Designing a minibinder for a bacterial tyrosine kinase

The starting design is a 63-residue minibinder with three helices and a short strand. It lies against a non-specific protein-tyrosine kinase from Bacillales, possibly a single domain of the enzyme. The structures and binding effects described here all come from prediction, not experiment.

Target: MPKLSTDSSITMQKNPNSPASEAYRSLRFNIDCSVFGREAKTITVTSSGRGEGKTTTAINLAVAYAQTGKKVVLVDADLRNPSIHLTFREDNAKGLTNYLANQSTWNEIVRESYIENLSFVTSGPAPQNPSGLLASHQMDVLLAELSATYDMVIVDTTSILTVTDAKIMATKCDGTLLIVKSGKVKRGIAKKVKEELHLANVNLIGVVMNEVKSDHASSYL

Starting binder: MKKFSERLKKKFREMIKKGNQHFLIGKDEGFDLLELLAIYDEVKDNPDASEELKEQLKDILSD

In silico complex, binder last:
């Protein structure tokens, strides 16, 4: 049997005593202490660009909350590049897009994971108009139903700058986390992200700095 | 030249030294972090970066 990729990508489960796992517990604590985070039942996770670690962060944060005994649901709203079904080794034939298209009930798209207190919703089949589905009233209904059933709803989305999907979800959720990674943030991009988040009037919980390589710029400095 | 808070600079220096951090910077300083990261990324990857940016990075990395 091939190796399970989900074991290596879910640090909180595989390596619970690692520094990375402690960092996710610290992130959970800091969210719970923040103004927008302490009251948030629905949290959008987005990033400044591709490859910033947003999905890994969303998954491990969801596990960190589930480990406190909270009922957590992790929703794959990255309808363009979905990956949560891969993490849990499930098919993607029935998920968020099926509900939003009135083809399935919310009970039919929510799946229990092998991790206690953690459920998930996959993206479903790729739709013709992802941003249109996410903007729909049905998405608001789903978020309300999930937040009534679960203690925490974590929504993985696209990056913030390439398409409107993440901004749409951020306006519908109680709070937003922006994931950034060193080596990916150029000055023009930082200004644009700031403007996009301000214009959308999003409840930004904060910016999560993911993975900083120990770089010896000391030969220069 | 943009000035960053000593608290933010200290946290950034710690993150560079330790690596593998998932550090939350709240809304009030979160946009400053984006600007700081942009400066760091431009200078560390570009030996031809302007002297102004190199000075800013030195200030950020100093105690």
């Amino acid at each position: 049997m091939p190796k399970l990729s989900t074991d290596s990508s879910i640090t909180m489960q595989k390596n619970p005593n690692s520094p990375a796992s402690e960092a996710y517990r610290s992130l959970r604590f800091n969210i719970d202490c923040s103004v927008f985070g302490r009251e948030a039942k629905t949290i959008t996770v987005t990033s400044s660009g591709r490859g910033e670690g947003k999905t890994t962060t969303a998954i491990n944060l969801a596990v960190a909350y589930a480990q406190t005994g909270k009922k957590v649901v992790l929703v794959d709203a990255d309808l363009r590049n979905p990956s949560i079904h891969l993490t849990f080794r499930e098919d993607n034939a029935k998920g968020l897009t099926n509900y939003l298209a009135n083809q399935s009930t919310w009970n039919e798209i929510v799946r229990e994971s092998y991790i206690e207190n953690l459920s998930f919703v996959t993206s479903g089949p790729a739709p013709q108009n992802p941003s249109g589905l996410l903007a729909s009233h049905q998405m608001d209904v789903l978020l309300a139903e999930l937040s009534a059933t679960y203690d925490m709803v974590i929504v993985d989305t696209t990056s913030i700058l390439t398409v409107t999907d993440a901004k749409i979800m951020a306006t519908k959720c109680d709070g937003t986390l922006l994931i950034v990674k060193s080596g990916k943030v150029k000055r023009g991009i930082a200004k644009k992200v700031k403007e996009e988040l301000h214009l959308a009037n999003v409840n930004l919980i904060g910016v999560v700095m993911n993975e900083v390589k120990s770089d010896h710029a000391s030969s220069y400095l | 030249m943009k000035k960053f808070s000593e608290r933010l600079k200290k946290k950034f220096r710690e993150m560079i030294k330790k690596g593998n951090q998932h550090f939350l910077i709240g809304k009030d300083e979160g946009f400053d972090l984006l600007e700081l990261l942009a400066i760091y990324d431009e200078v560390k990857d570009n030996p031809d970066a302007s002297e102004e940016l190199k000075e800013q990075l030195k200030d950020i990395l100093s105690d």

The binder's strand pairs with a target strand, F23 and I25 making backbone hydrogen bonds to target M209 and V207. Its second helix lays F31, L33, L34 and L37 on a largely nonpolar surface, while its first helix brings F12 and M15 to target M209. Each variant mutates the binder and is compared with the running best, initially this design.

1. What happens with F to L at position 31 and A to I at position 38? Predicted affinity decreases. F31 lay against target K194, L197 and L204, and A38 against target R187, but the variant has no reliable pose. Isoleucine may be too bulky there, though this pair alone cannot show it.

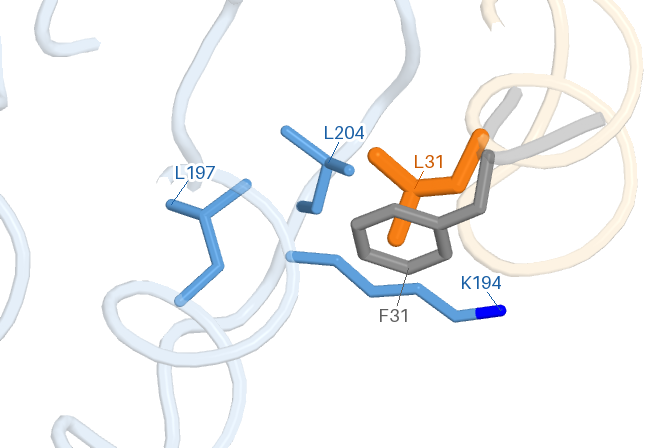
F to L at position 31 near target K194, L197 and L204, with the old side chain gray, the new one orange and target residues blue. Here and below, any dashes link polar atoms that lie close in one sampled model; the description keeps to bonds found in a majority of the models.

2. How do L to V at position 34 and L to T at position 37 fare? They are predicted to diminish binding sharply, leaving no trustworthy placement. L34 reached target L178, V180, A190 and V193, and L37 reached target V180, S182, V185 and M209. Shorter side chains, one of them polar, probably underfill this greasy patch.

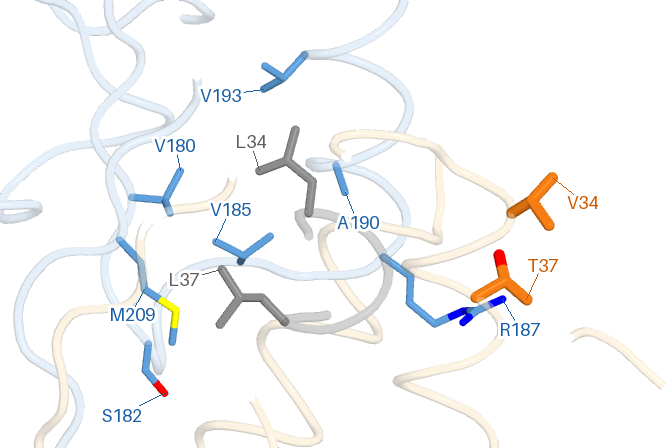
The mutations at positions 34 and 37, laid onto the earlier pose, near target V180, V185, A190, V193 and M209.

3. What does F to L at position 31 do alone? Predicted affinity is about unchanged, and the starting design stays. Leucine still touches target K194 and L204, trading L197 for H198, while binder D32 and E35 gain salt bridges to K194. This tolerance points to the isoleucine at 38, alone or in combination, as the first variant's problem.

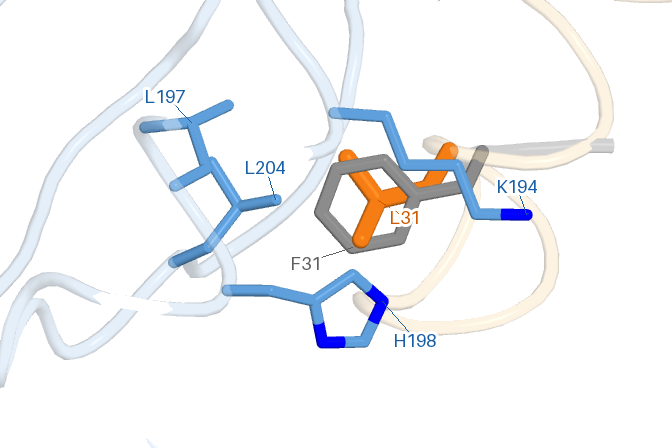
F to L at position 31 with target K194, L197, H198 and L204.

4. What about K to Y at position 54? The variant comes out far behind in the prediction. K54, on the third helix, had no lasting target contact, yet with tyrosine the binder cannot be placed reliably. The contacts do not explain why.

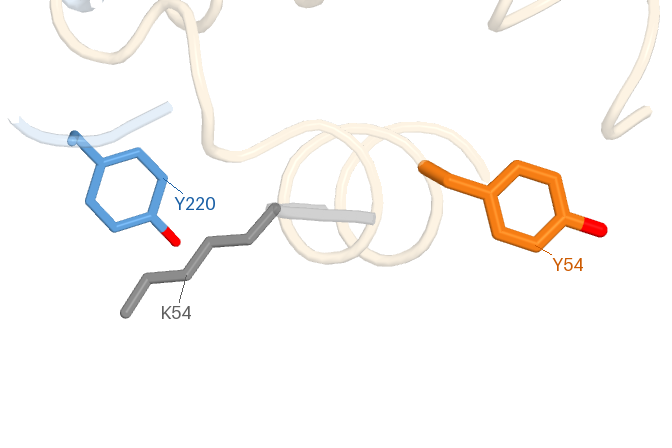
K to Y at position 54, laid onto the earlier pose, with target Y220.

5. Where do F to Q at position 12 and K to R at position 58 lead? Predicted affinity decreases steeply, and the pose becomes uncertain. F12 rested on target M209, whereas K58 made no persistent contact. Replacing a ring that suits methionine with a polar amide is the likelier cause, but it is not isolated.

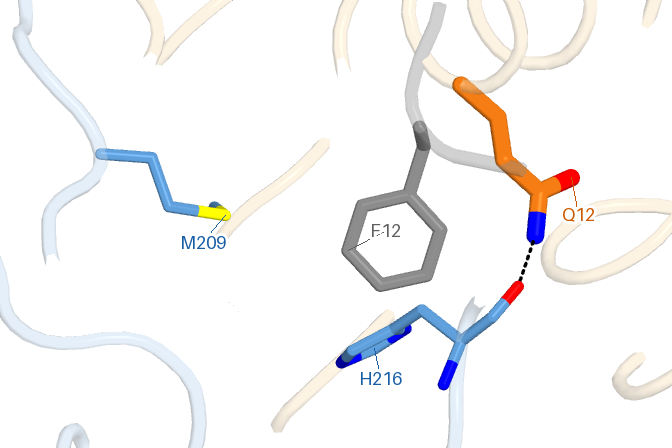
F to Q at position 12 with target M209 and H216.

6. What comes of L to E at position 34, A to L at position 38 and D to W at position 41? The variant is predicted to bind worse and has no dependable pose. It puts a charge in L34's nonpolar site, adds bulk beside target R187 and removes the carboxylate that bonded to the backbone of target G183 and V185. Any of these could hurt.

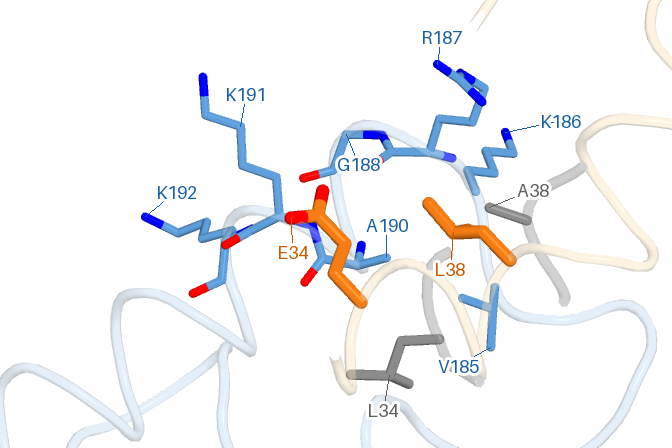
The mutations at positions 34 and 38, laid onto the earlier pose, near target V185, R187, A190 and K191.

7. Does H to V at position 22 matter? The prediction is roughly level, so the running best stands. Histidine touched target A23 and Y24 and hydrogen-bonded to Y24 and N210. Valine lies against target Y24 and L27, perhaps making up for the lost bonds with nonpolar contact.

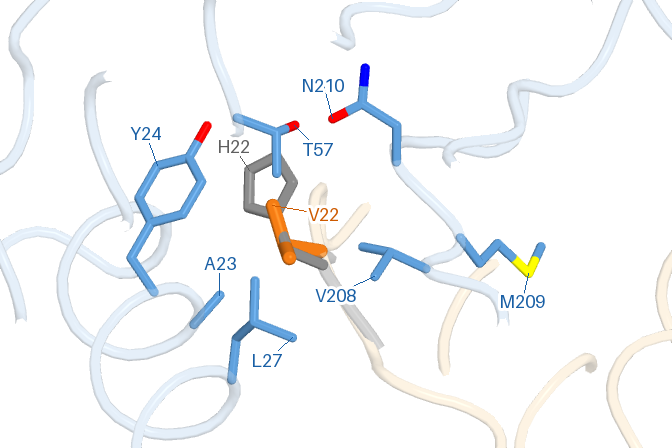
H to V at position 22 with target A23, Y24, L27 and N210.

8. How does the binder take F to I at position 31, A to D at position 38 and K to R at position 54? It comes out behind in the prediction. I31 keeps target K194 and L204 but misses L197, and binder L33 leaves target V207. D38 swaps contact with target R187 for a bond to the G188 backbone, while R54 stays clear of the target. Leucine at 31 lost L197 harmlessly, so that loss is an unlikely explanation.

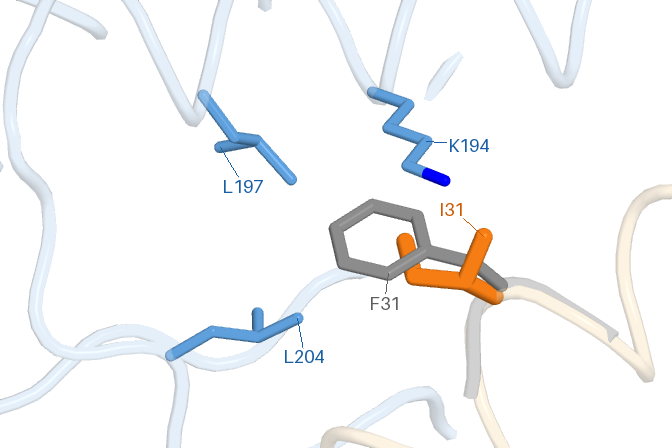
F to I at position 31 with target K194, L197 and L204.

9. What follows from L to F at position 24? This mutation is predicted to boost binding and gives the new running best. The strand residue keeps target L27, N30, I31 and G206 and adds S34, L177 and I205. The broader ring seems to fill the space between the target's helix and strands more completely. Binder I16 and K17 also gain backbone bonds to target D215 and S214.

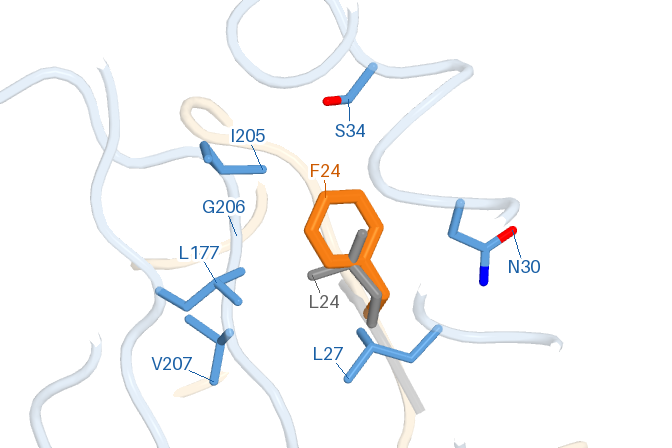
L to F at position 24 with target L27, N30, S34, L177 and I205.

10. And M to F at position 15, F to M at position 23 and I to V at position 25? Predicted affinity increases, and all three are kept. F15 adds target E211 to the M209 and V212 that methionine touched. M23 and V25 preserve the strand pairing, and binder F12 regains target M209, although the bonds to target D215 and S214 vanish. Packing around M209 may be better, but no single mutation can take the credit.

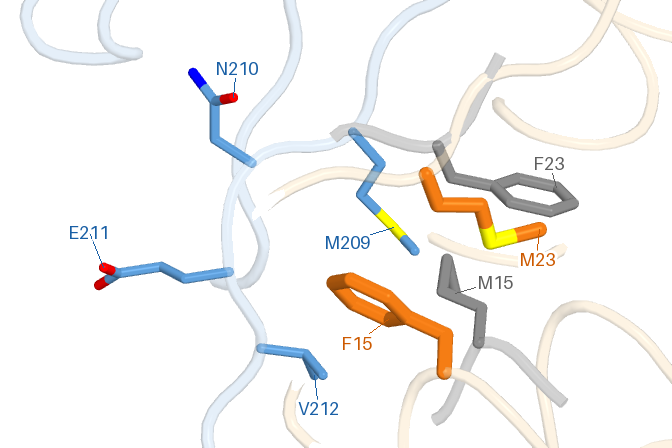
The mutations at positions 15 and 23 with target M209, N210, E211 and V212.

11. What results from Q to M at position 21, M to F at position 23 and K to E at position 44? The variant is predicted to bind worse. Q21, in a loop, touched target A20 and A23 and made a backbone bond with target E211, whereas M21 only grazes the surface. F23 keeps the contacts with target M209, and position 44 switches from target H216 to Y220. The loosened loop is one plausible cause.

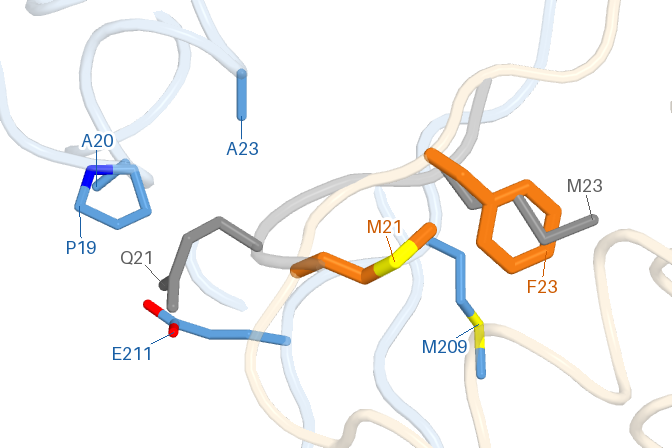
The mutations at positions 21 and 23 with target P19, A20, A23, M209 and E211.

12. What does A to G at position 38 bring? It comes out ahead in the prediction and joins the running best. Alanine lay against target K186 and R187. Glycine instead makes a backbone bond with R187, and binder D41 bonds to the target's V185 backbone. Glycine usually destabilizes helices, but here it may allow a closer approach, consistent with the setbacks in every variant with a larger residue at 38.

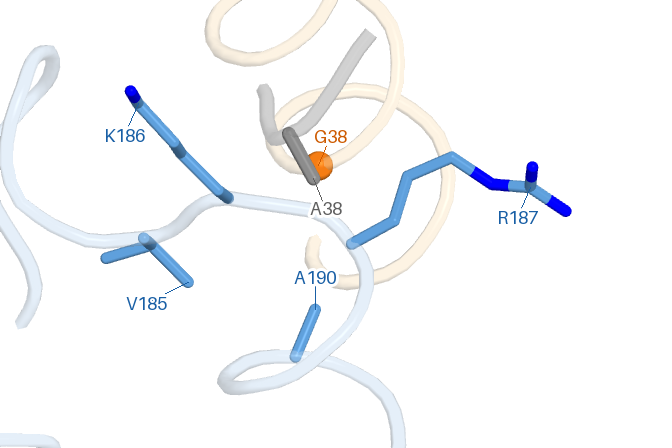
A to G at position 38 with target V185, K186, R187 and A190.

13. How does F to M at position 12 compare? Predicted affinity decreases. Methionine still touches target M209, but binder G38 loses its bond to target R187, and binder F24 loses target I31 and S34. The rigid ring may help seat the whole binder, though the local contact does not reveal how.

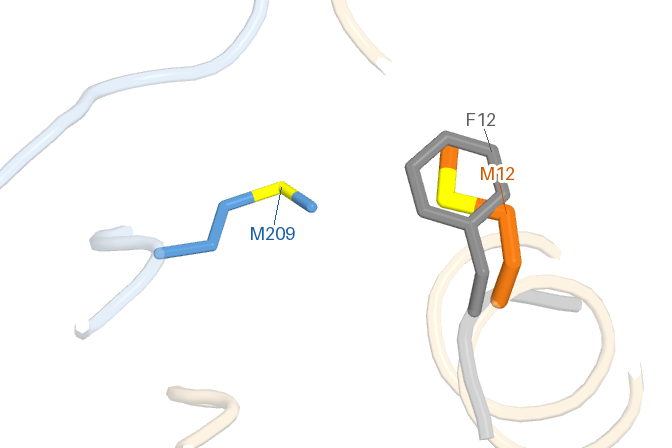
F to M at position 12 with target M209.

14. What is the effect of V to K at position 25? Predicted binding holds about steady, and valine is retained. The backbone bond to target V207 gives way to contact with target N30. Binder Q21 picks up target Y24, V208 and N210 as binder H22 loses target A23 and Y24, so gains may offset losses.

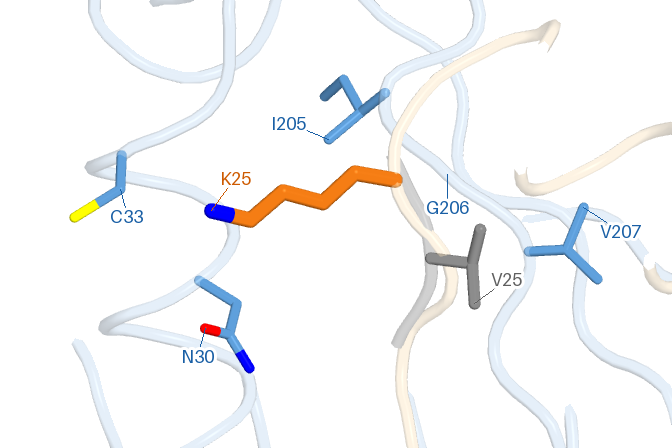
V to K at position 25 with target N30, C33 and V207.

15. What of L to K at position 33, E to R at position 35 and L to F at position 57? Together they are predicted to diminish binding greatly, and no convincing pose emerges. L33 covered target V207 and M209, poor partners for a charge. E35 brushed target K194, which could repel arginine. L57 had no stable target contact, so any effect there may be on the fold.

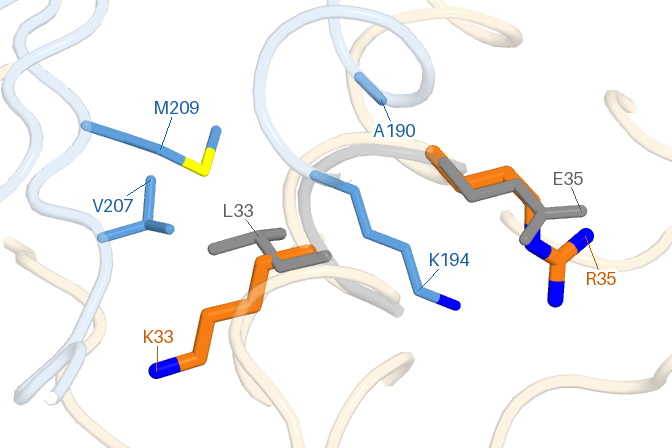
The mutations at positions 33 and 35 with target A190, K194, V207 and M209.

16. What happens with H to Q at position 22 and E to D at position 35? The pair is predicted to bind better and becomes the running best. Q22 keeps target A23, Y24 and the N210 hydrogen bond, and adds V208. D35 forms a salt bridge with target K194, which glutamate only skimmed. Either could contribute, and the gain comes despite binder F24 losing target I31 and S34.

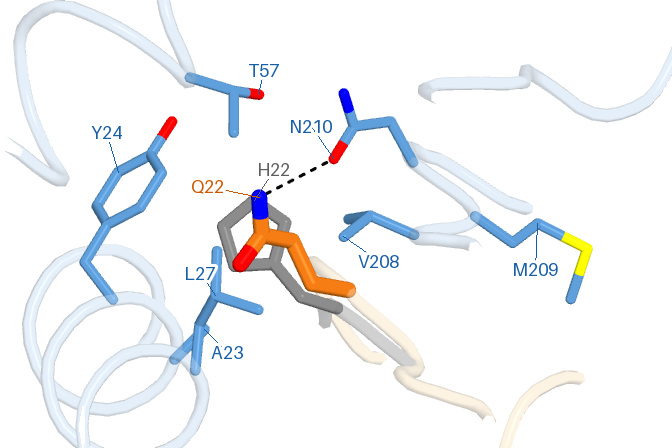
H to Q at position 22 with target A23, Y24, V208 and N210.

17. How do M to L at position 23 and K to I at position 27 turn out? They come out far behind in the prediction, and the binder shifts. Binder F24 takes over the backbone bond to target M209, while L23 faces target A23, Y24, V208 and N210, suggesting that the strand slips by one residue. K27 touched target V35, F36 and L204 and paired with I205. I27 loses that bond and meets target N30, S34 and I205.

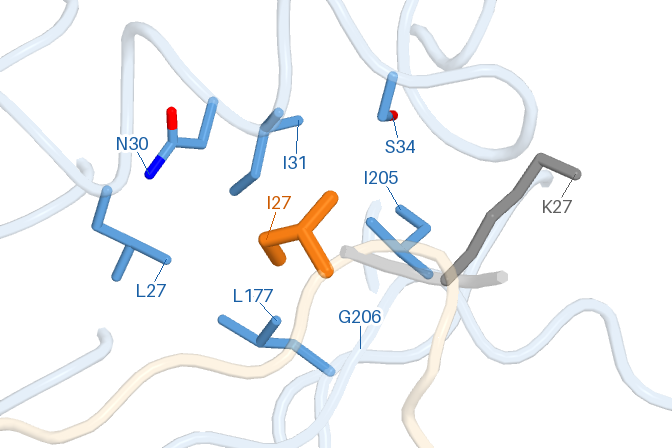
K to I at position 27, with the old binder laid onto the new pose, near target N30, S34 and I205.

18. What do F to L at position 15, Y to N at position 40 and E to H at position 42 do? Predicted affinity decreases markedly. L15 leaves target M209 and only grazes V212. Position 40 trades a faint touch on target S182 for a hydrogen bond to H216. H42 stays against target R187 but loses E42's bond to its backbone and contact with target K186. Lost nonpolar cover and lost negative charge may both matter.

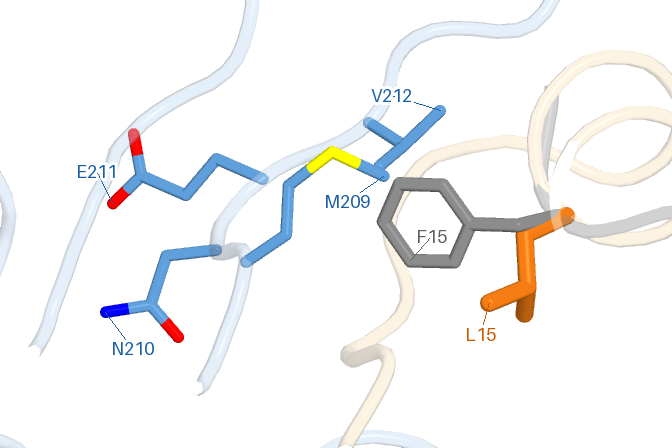
F to L at position 15 with target M209, N210, E211 and V212.

The best design overall is variant 16, which has a confidently modelled interface and is predicted to bind far better than the start. It carries F15, Q22, M23, F24, V25, D35 and G38.

Final binder: MKKFSERLKKKFREFIKKGNQQMFVGKDEGFDLLDLLGIYDEVKDNPDASEELKEQLKDILSD

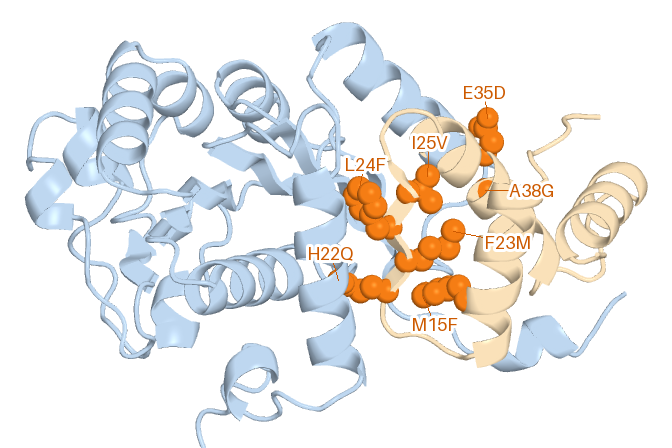
The final complex, with the target pale blue, the binder pale orange and side chains that differ from the start as orange spheres.

The predictions favor a binder strand paired in register with target I205, V207, M209 and E211, through binder K27, V25, M23 and Q21. They favor aromatic rings at binder position 24, beside target L27 and L177, and at 12 and 15, over target M209. On the second helix they favor leucines at 33, 34 and 37 and glycine at 38. Acidic residues suit 35, 41 and 42, facing target K194, the G183 to V185 backbone and R187. Positions 22, 25 and 31 allow some variation.

The predictions discourage bulk at 38, shorter or charged replacements for those leucines, and mutations that shift the strand, though much of this rests on combined mutations. Even a position without steady target contact needs care, as tyrosine at 54 shows.